The binder covers a patch of strands and loops on a DUF6916 domain-containing protein from Skermanella stibiiresistens, where hydrophobic side chains lie among polar and charged ones. It is a nanobody, numbered sequentially along its chain. All structures here are predicted, and every verdict on binding is computed from them rather than measured.

Target: MGVMMICEVVEIDYFQKQIGNIFMAQIGMEQVELRLIRIKEEVRGPRSTRTPFTLTFANPRDDERLERGRYDLVSEEGRKFQEVNLAPQAVRGQIQTYVAFFR

Starting nanobody: QVQLVESGGGLVQAGGSLRLSCAASRRIISGYNMAWFRQAPGKEREFVAKITPFKGTTTYGDSVKGRFTISRDNAEYLVYLQMDSLKPEDTAVYYCAAASVFYSTITTETPAYWGQGTQVTVSS

Structure prediction before any mutation:
């Protein structure tokens, strides 16, 4: 599954089935737990071949923080997603969240 | 901080059984691939068994398949290695290890955490 994931269209349908489930973000040799809590469809641009979407992840443990950057993610099912851009959102409560935009 | 602690090693006669335990934090036990490695005198450290965190899928080294069983107790934060039908060639220091779920294949370079090891000696 590894390298093929970069070349495949990543479909929103997969993630819709994963709401509430855990993804692990690779950090060096360690990992950070992210729970998928929200999916939002975005407005399709004139050059887009599909509707873009945004994933929102939460890290309720608050014991490890991600900087903005590219991360390899692995779902609970072992499906790998390489070079996912994660951007931390401003903290409004106790839980840090991160967004990933898929074109 | 000590992250993984093995216990249960000792001396056992060939054909006997022994159960090793590995204690770790909830974060490590519930989220990482947990594995056992072993190192016999004069040899390189080798993979013994792995268990995945979500599905509990197990994988074994060829030399122990059918004789050893890895299992996990998330409630007590333990990983076990049940070793049955022990042979003198199973004599080694056994190490607990934790590796990111990103790595499908676990080598001696993939674990983020290692235990200190526990000696298992199998007499003839």
């Amino acid at each position: 599954m590894g390298v093929m994931m970069i070349c495949e269209v990543v479909e929103i349908d997969y993630f819709q089935k994963q709401i509430g489930n855990i993804f692990m973000a690779q950090i060096g040799m360690e990992q950070v737990e992210l729970r998928l809590i929200r999916i939002k469809e975005e407005v399709r641009g004139p050059r887009s071949t599909r509707t873009p979407f945004t994933l929102t992840f939460a890290n309720p443990r608050d014991d490890e923080r991600l900087e903005r950057g590219r991360y390899d993610l692995v779902s609970e099912e072992g499906r790998k997603f390489q070079e996912v851009n994660l951007a931390p959102q401003a903290v409004r409560g106790q839980i840090q969240t991160y967004v990933a935009f898929f074109r | 901080q000590v992250q993984l602690v093995e216990s249960g090693g000792g001396l056992v006669q060939a054909g006997g059984s022994l159960r090793l335990s590995c204690a770790a934090s909830r974060r490590i036990i519930s989220g990482y691939n947990m594995a056992w490695f072993r190192q016999a005198p004069g040899k390189e450290r080798e993979f013994v068994a792995k268990i995945t965190p979500f599905k509990g899928t197990t994988t074994y080294g060829d030399s122990v398949k059918g004789r050893f069983t890895i299992s996990r107790d998330n409630a007590e934060y333990l990983v076990y290695l049940q070793m049955d039908s022990l042979k003198p060639e199973d004599t080694a220091v056994y190490y607990c290890a934790a590796a990111s779920v990103f790595y499908s294949t676990i080598t001696t370079e993939t674990p983020a955490y290692w235990g200190q090891g526990t000696q298992v000696t199998v007499s003839s």

The nanobody's CDR1 lies by target Glu30 and Gln31, its CDR2 meets Ile22, Met24 and Glu76, and its CDR3 spans the surface from Met29 to Lys80. Mutations are always in the binder. Each mutant is built on and compared with the current lead, initially the starting design.

## Mutant 1

Val101→Pro/Tyr113→Phe is predicted to destabilize the complex severely. Val101 rests against target Met24 and Val74 and makes a backbone hydrogen bond to Gln31, while Tyr113 hydrogen-bonds to Glu30. The mutant cannot be placed reliably. Proline lacks a backbone NH and phenylalanine a hydroxyl, so either could be responsible.

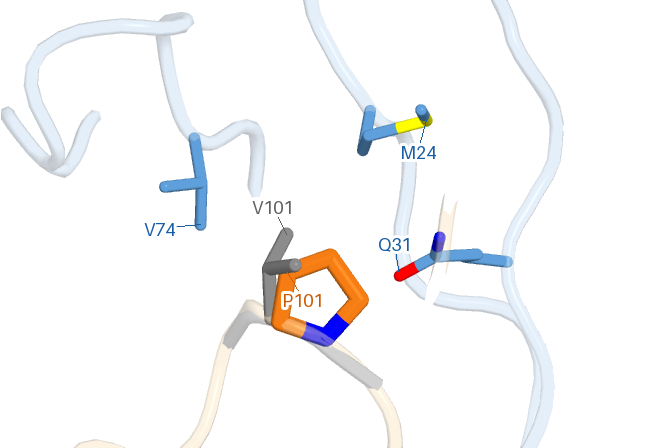
Val101→Pro is laid onto the lead's pose beside Met24, Gln31 and Val74, with the old side chain gray, the new one orange and target residues blue. Each close-up shows one of several predicted models, with close polar atoms joined by dashes; only those that persist from model to model count as bonds in the text.

## Mutant 2

Phe54→His underperforms in silico. The CDR2 phenylalanine lies against target Ile22, Met24 and Glu76, whereas histidine only grazes Glu76. A smaller, more polar ring probably covers this hydrophobic spot poorly.

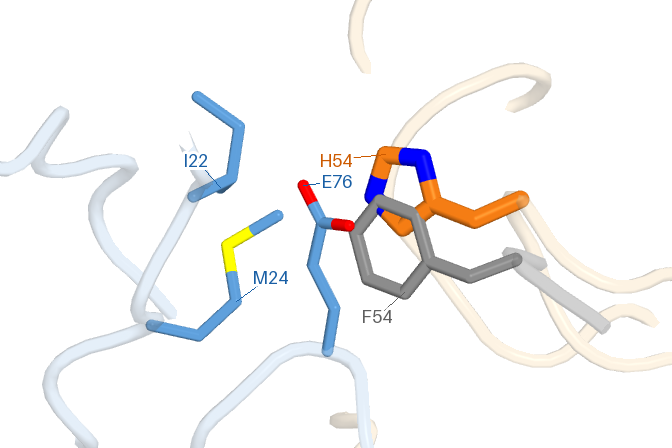
Phe54→His is shown with target Ile22, Met24 and Glu76.

## Mutant 3

Arg27→Phe/Tyr103→Asn comes out far behind in the prediction. Arg27 in CDR1 forms a salt bridge with target Glu64, which phenylalanine cannot make, and Tyr103 in CDR3 brushes Gln26 and Gly28. No dependable binding arrangement emerges, and the two effects cannot be separated.

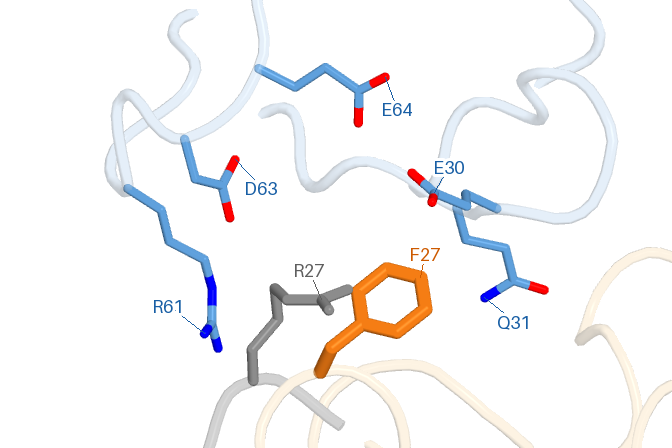
Arg27→Phe is shown near target Arg61, Asp63 and Glu64.

## Mutant 4

Tyr103→Asn/Tyr113→Gln is expected to hurt badly. Both CDR3 rings give way to smaller amides, and the model no longer settles on a complex. Glutamine can donate a hydrogen bond but may not reproduce Tyr113's reach to target Glu30. Asn103 could also be to blame.

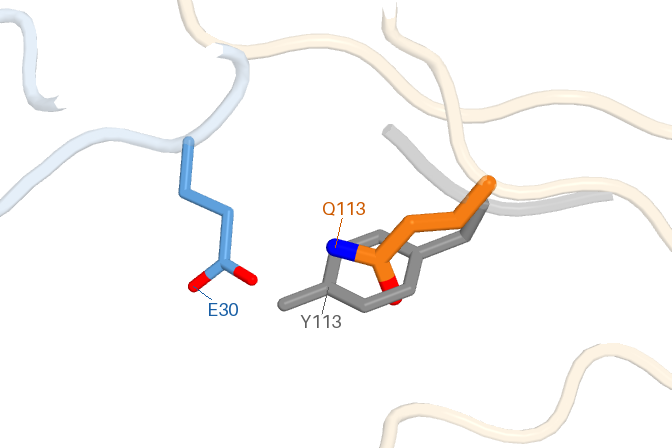
Tyr113→Gln is overlaid on the lead's pose beside target Glu30.

## Mutant 5

With Tyr113→Glu alone, predicted binding is sharply reduced. Tyrosine both leans on target Glu30 and hydrogen-bonds to it. The mutant's placement is uncertain, plausibly because glutamate removes the ring and the donor while bringing a negative charge toward another.

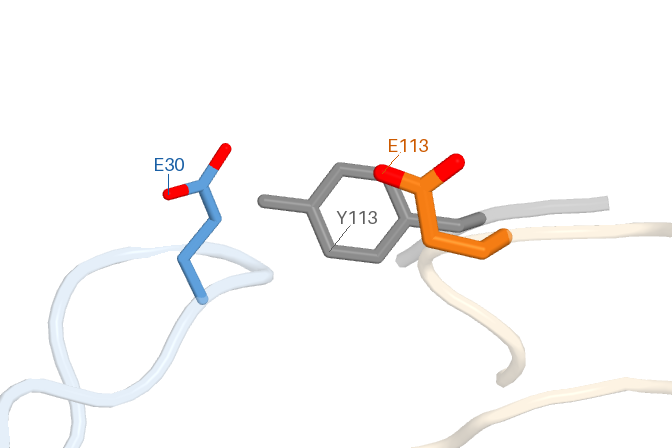
Tyr113→Glu is shown with target Glu30.

## Mutant 6

Tyr32→Trp/Thr110→Val underperforms by a wide margin in silico. Tyr32 in CDR1 sits against target Glu30 and Gln31 and hydrogen-bonds to the Gln31 backbone, while Thr110 in CDR3 only skims Met29. No trustworthy complex results. Tryptophan may be too bulky here, though the valine cannot be excluded.

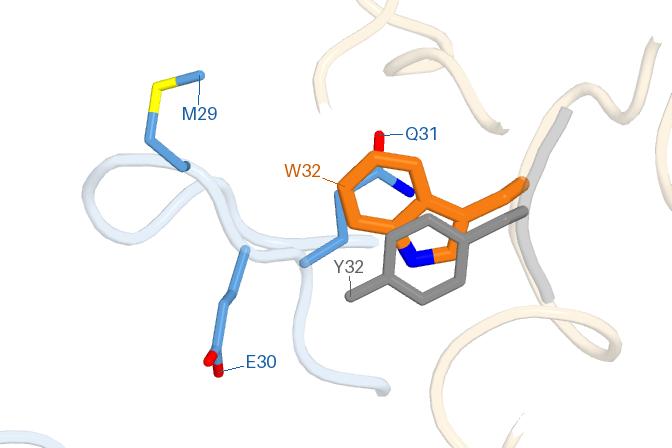
Tyr32→Trp is shown with target Met29, Glu30 and Gln31.

## Mutant 7

Ser100→Thr is predicted to destabilize the complex greatly. This CDR3 serine hydrogen-bonds to target Gln26 and Gln31. Threonine keeps the hydroxyl, yet the binder loses its well-defined placement, suggesting little room for the added methyl branch.

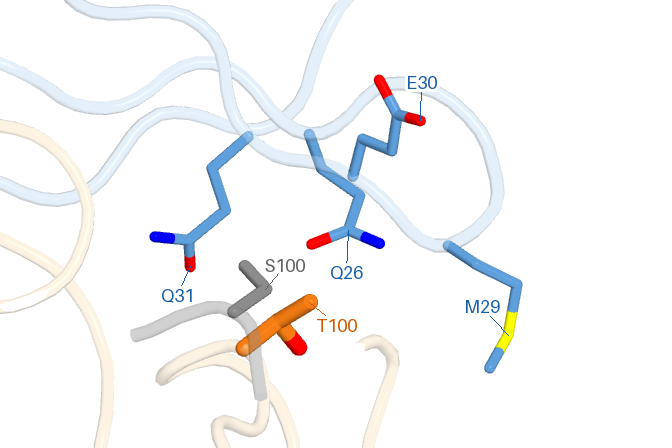
Ser100→Thr is shown with target Gln26, Met29, Glu30 and Gln31.

## Mutant 8

Phe54→Arg/Phe102→Leu falls far behind in the prediction. Besides the ring over target Ile22 and Met24, it removes a CDR3 ring that nestles among Gln26, Asp72, Val74 and Lys80. The modelled complex is unreliable. Arginine's charge or leaner coverage by leucine could each contribute.

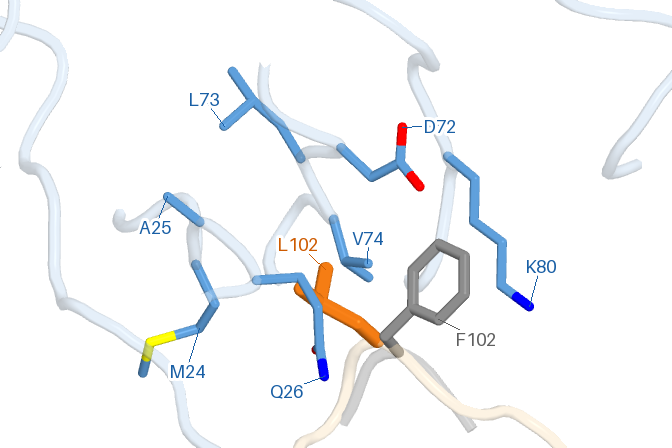
Phe102→Leu is overlaid on the lead's pose near target Gln26, Asp72, Val74 and Lys80.

## Mutant 9

Tyr103→Trp is expected to hurt considerably. Tyrosine has only glancing contact with target Gln26 and Gly28, yet tryptophan leaves the binder without a convincing position. These contacts do not explain so large an effect.

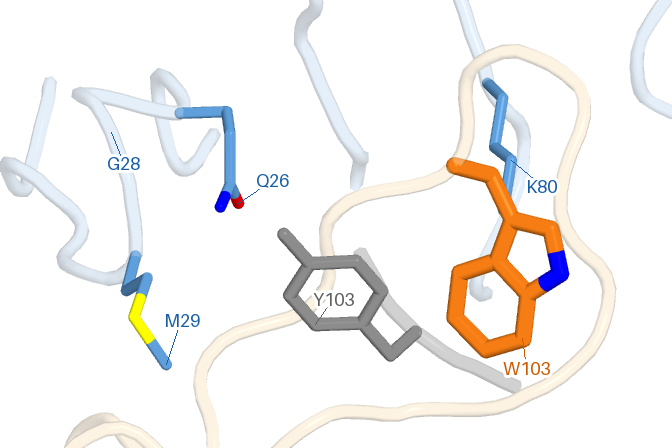
Tyr103→Trp is overlaid on the lead's pose near target Gln26, Gly28, Met29 and Lys80.

## Mutant 10

Predicted binding drops steeply with Arg27→Trp/Phe102→Thr. Tryptophan cannot keep the salt bridge to target Glu64, and threonine is probably too short to span Gln26, Asp72, Val74 and Lys80. The prediction yields no reliable complex, and either mutation might be the cause.

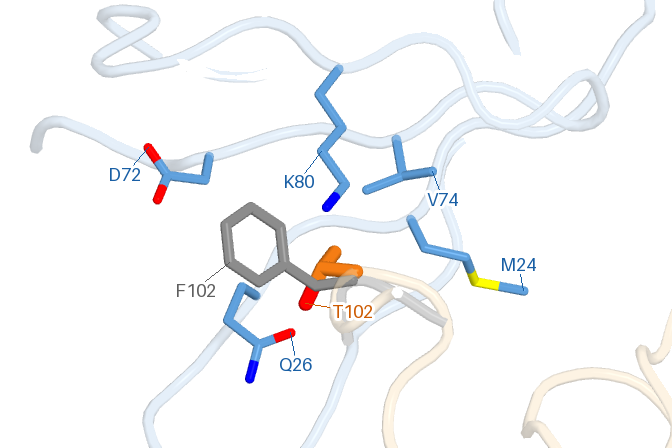
Phe102→Thr is overlaid on the lead's pose near target Gln26, Asp72, Val74 and Lys80.

## Mutant 11

Phe54→Trp/Ser100→Ala outperforms the starting design in silico and becomes the current lead. Tryptophan covers target Ile22, Met24 and Glu76, as phenylalanine did. Alanine gives up the hydrogen bonds to Gln26 and Gln31 and simply tucks against Gln31. Neither mutation can claim the gain alone, but alongside the threonine result, this suggests that small size matters more than a hydroxyl at position 100.

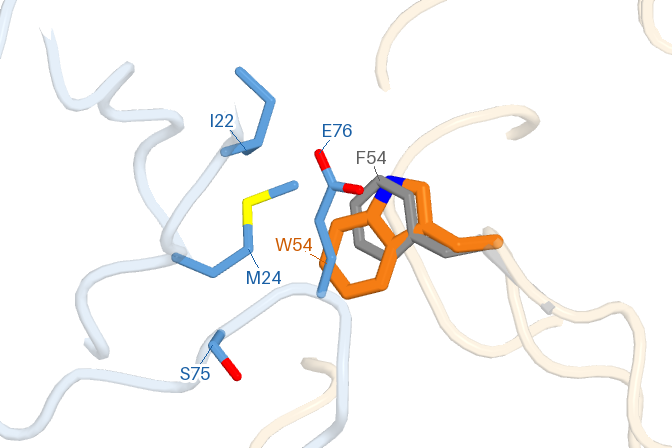
Phe54→Trp is shown with target Ile22, Met24 and Glu76.

## Mutant 12

Trp54→His comes out behind the new lead in the prediction. Histidine keeps contact with target Glu76 but lets go of Ile22 and Met24. As in mutant 2, an aromatic ring seems insufficient unless it is also large and hydrophobic.

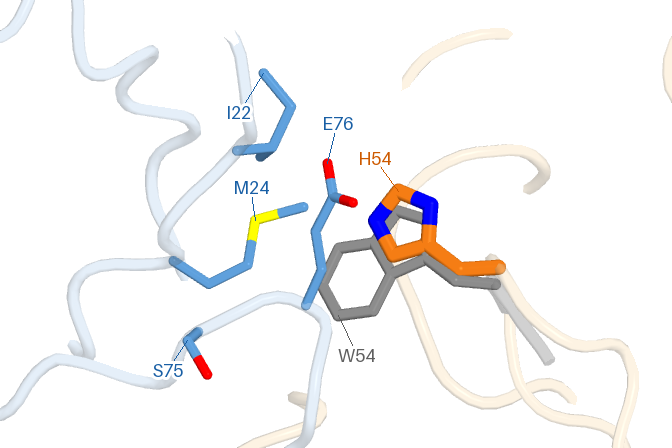
Trp54→His is shown with target Ile22, Met24 and Glu76.

## Mutant 13

Phe102→Met leaves predicted binding essentially unchanged, and the lead stays. Methionine retains the contacts with target Gln26, Asp72 and Lys80, including the backbone hydrogen bond to Lys80. It also reaches Val74, which phenylalanine misses in this lead. Elsewhere, binder Arg27 approaches the similarly charged target Arg61. A long, flexible hydrophobic chain can apparently stand in for the ring.

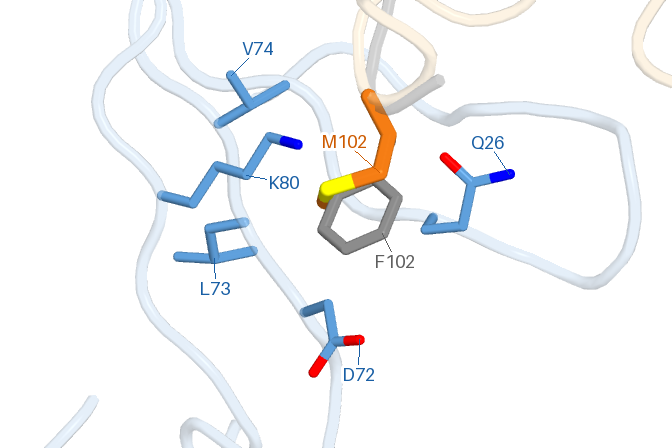
Phe102→Met is shown with target Gln26, Asp72, Val74 and Lys80.

## Mutant 14

Tyr32→Phe/Trp54→Phe draws about level in the prediction and is not carried forward. Phe32 still lies against target Gln31 but loses the hydrogen bond to its backbone, and Phe54 keeps tryptophan's partners. Meanwhile, binder Arg27 gains a salt bridge to target Glu30, and binder Ala112 loses contact with that glutamate. The Tyr32 hydroxyl looks dispensable here, although these shifts could mask a cost.

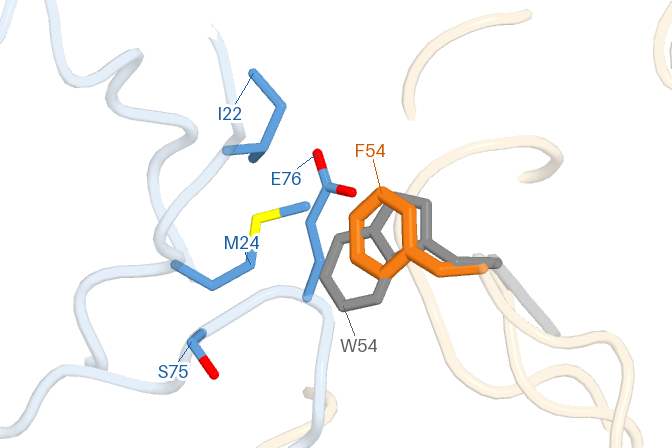
Trp54→Phe is shown with target Ile22, Met24 and Glu76.

## Mutant 15

Trp54→Phe/Ser104→Asp is predicted to stabilize the complex and takes over as the current lead. Position 54 again keeps target Ile22, Met24 and Glu76. In CDR3, the hydrogen bond from Ser104 to target Lys80 becomes a salt bridge from aspartate. This charge pairing is a plausible source of the gain, but Asp104 is not tested alone.

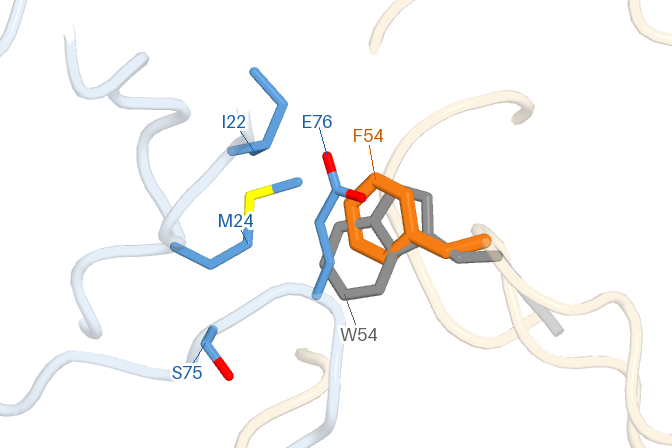
Trp54→Phe is shown beside target Ile22, Met24, Ser75 and Glu76.

## Mutant 16

Phe102→Trp improves predicted binding and is kept in the current lead. Tryptophan preserves the contacts with target Gln26, Asp72, Val74 and Lys80, along with the backbone hydrogen bond to Lys80, and extends to Leu73 and Gln82. Binder Tyr103 now settles against target Met29, while binder Arg27 loses contact with Arg61. The broader ring probably fills this site more completely.

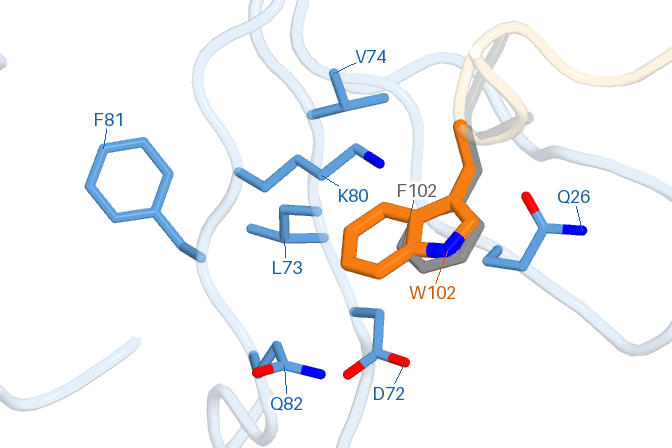
Phe102→Trp is shown with target Gln26, Asp72, Leu73, Val74, Lys80 and Gln82.

## Mutant 17

Tyr32→Leu is expected to hurt severely. It removes both the ring against target Gln31 and the hydroxyl bonded to its backbone, and no credible complex remains. Since phenylalanine is tolerated in mutant 14, the flat ring is likely the greater loss.

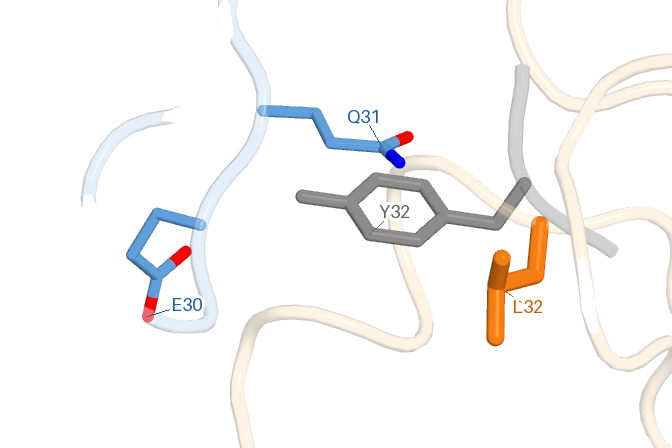
Tyr32→Leu is shown with target Glu30 and Gln31.

## What the predictions favor

The best design overall is mutant 16, which carries Ser100→Ala/Phe102→Trp/Ser104→Asp, with position 54 back at phenylalanine. It comes out far ahead of the starting nanobody in the prediction, and its interface is modelled with confidence.

Final nanobody: QVQLVESGGGLVQAGGSLRLSCAASRRIISGYNMAWFRQAPGKEREFVAKITPFKGTTTYGDSVKGRFTISRDNAEYLVYLQMDSLKPEDTAVYYCAAAAVWYDTITTETPAYWGQGTQVTVSS

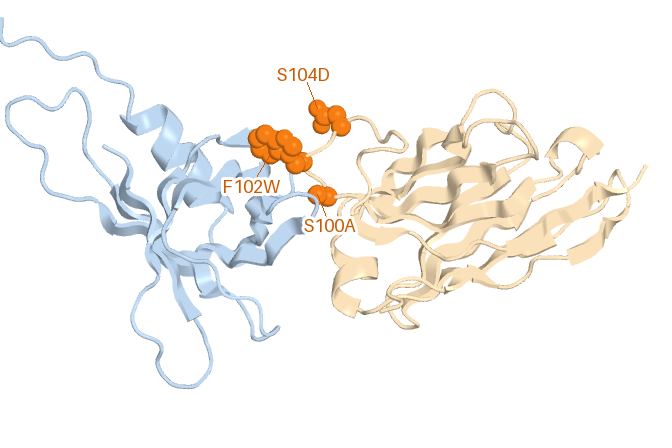
The final complex shows the target in pale blue and the binder in pale orange, with side chains that differ from the start as orange spheres.

The predictions favor large hydrophobic side chains at two binder positions. At 102, tryptophan does best, spreading from target Gln26 across Val74 to Gln82, while phenylalanine and methionine are serviceable. At 54, phenylalanine or tryptophan covers target Ile22 and Met24, and histidine falls short. Aspartate at binder position 104 complements target Lys80.

Around target Gln31, the fit appears tight. Binder position 100 favors a very small side chain such as alanine, and position 32 a tyrosine or possibly a phenylalanine. The final design also keeps backbone hydrogen bonds from Gly31 and Val101 to that glutamine, Tyr103 against target Met29, and Tyr113 bonded to target Glu30.

The clearest things to avoid in the binder are leucine at 32, threonine at 100, tryptophan at 103 and glutamate at 113, each heavily penalized on its own in the predictions. Substitutions that fare poorly only in pairs, including proline at 101 and leucine or threonine at 102, remain suspect, with their individual effects unresolved.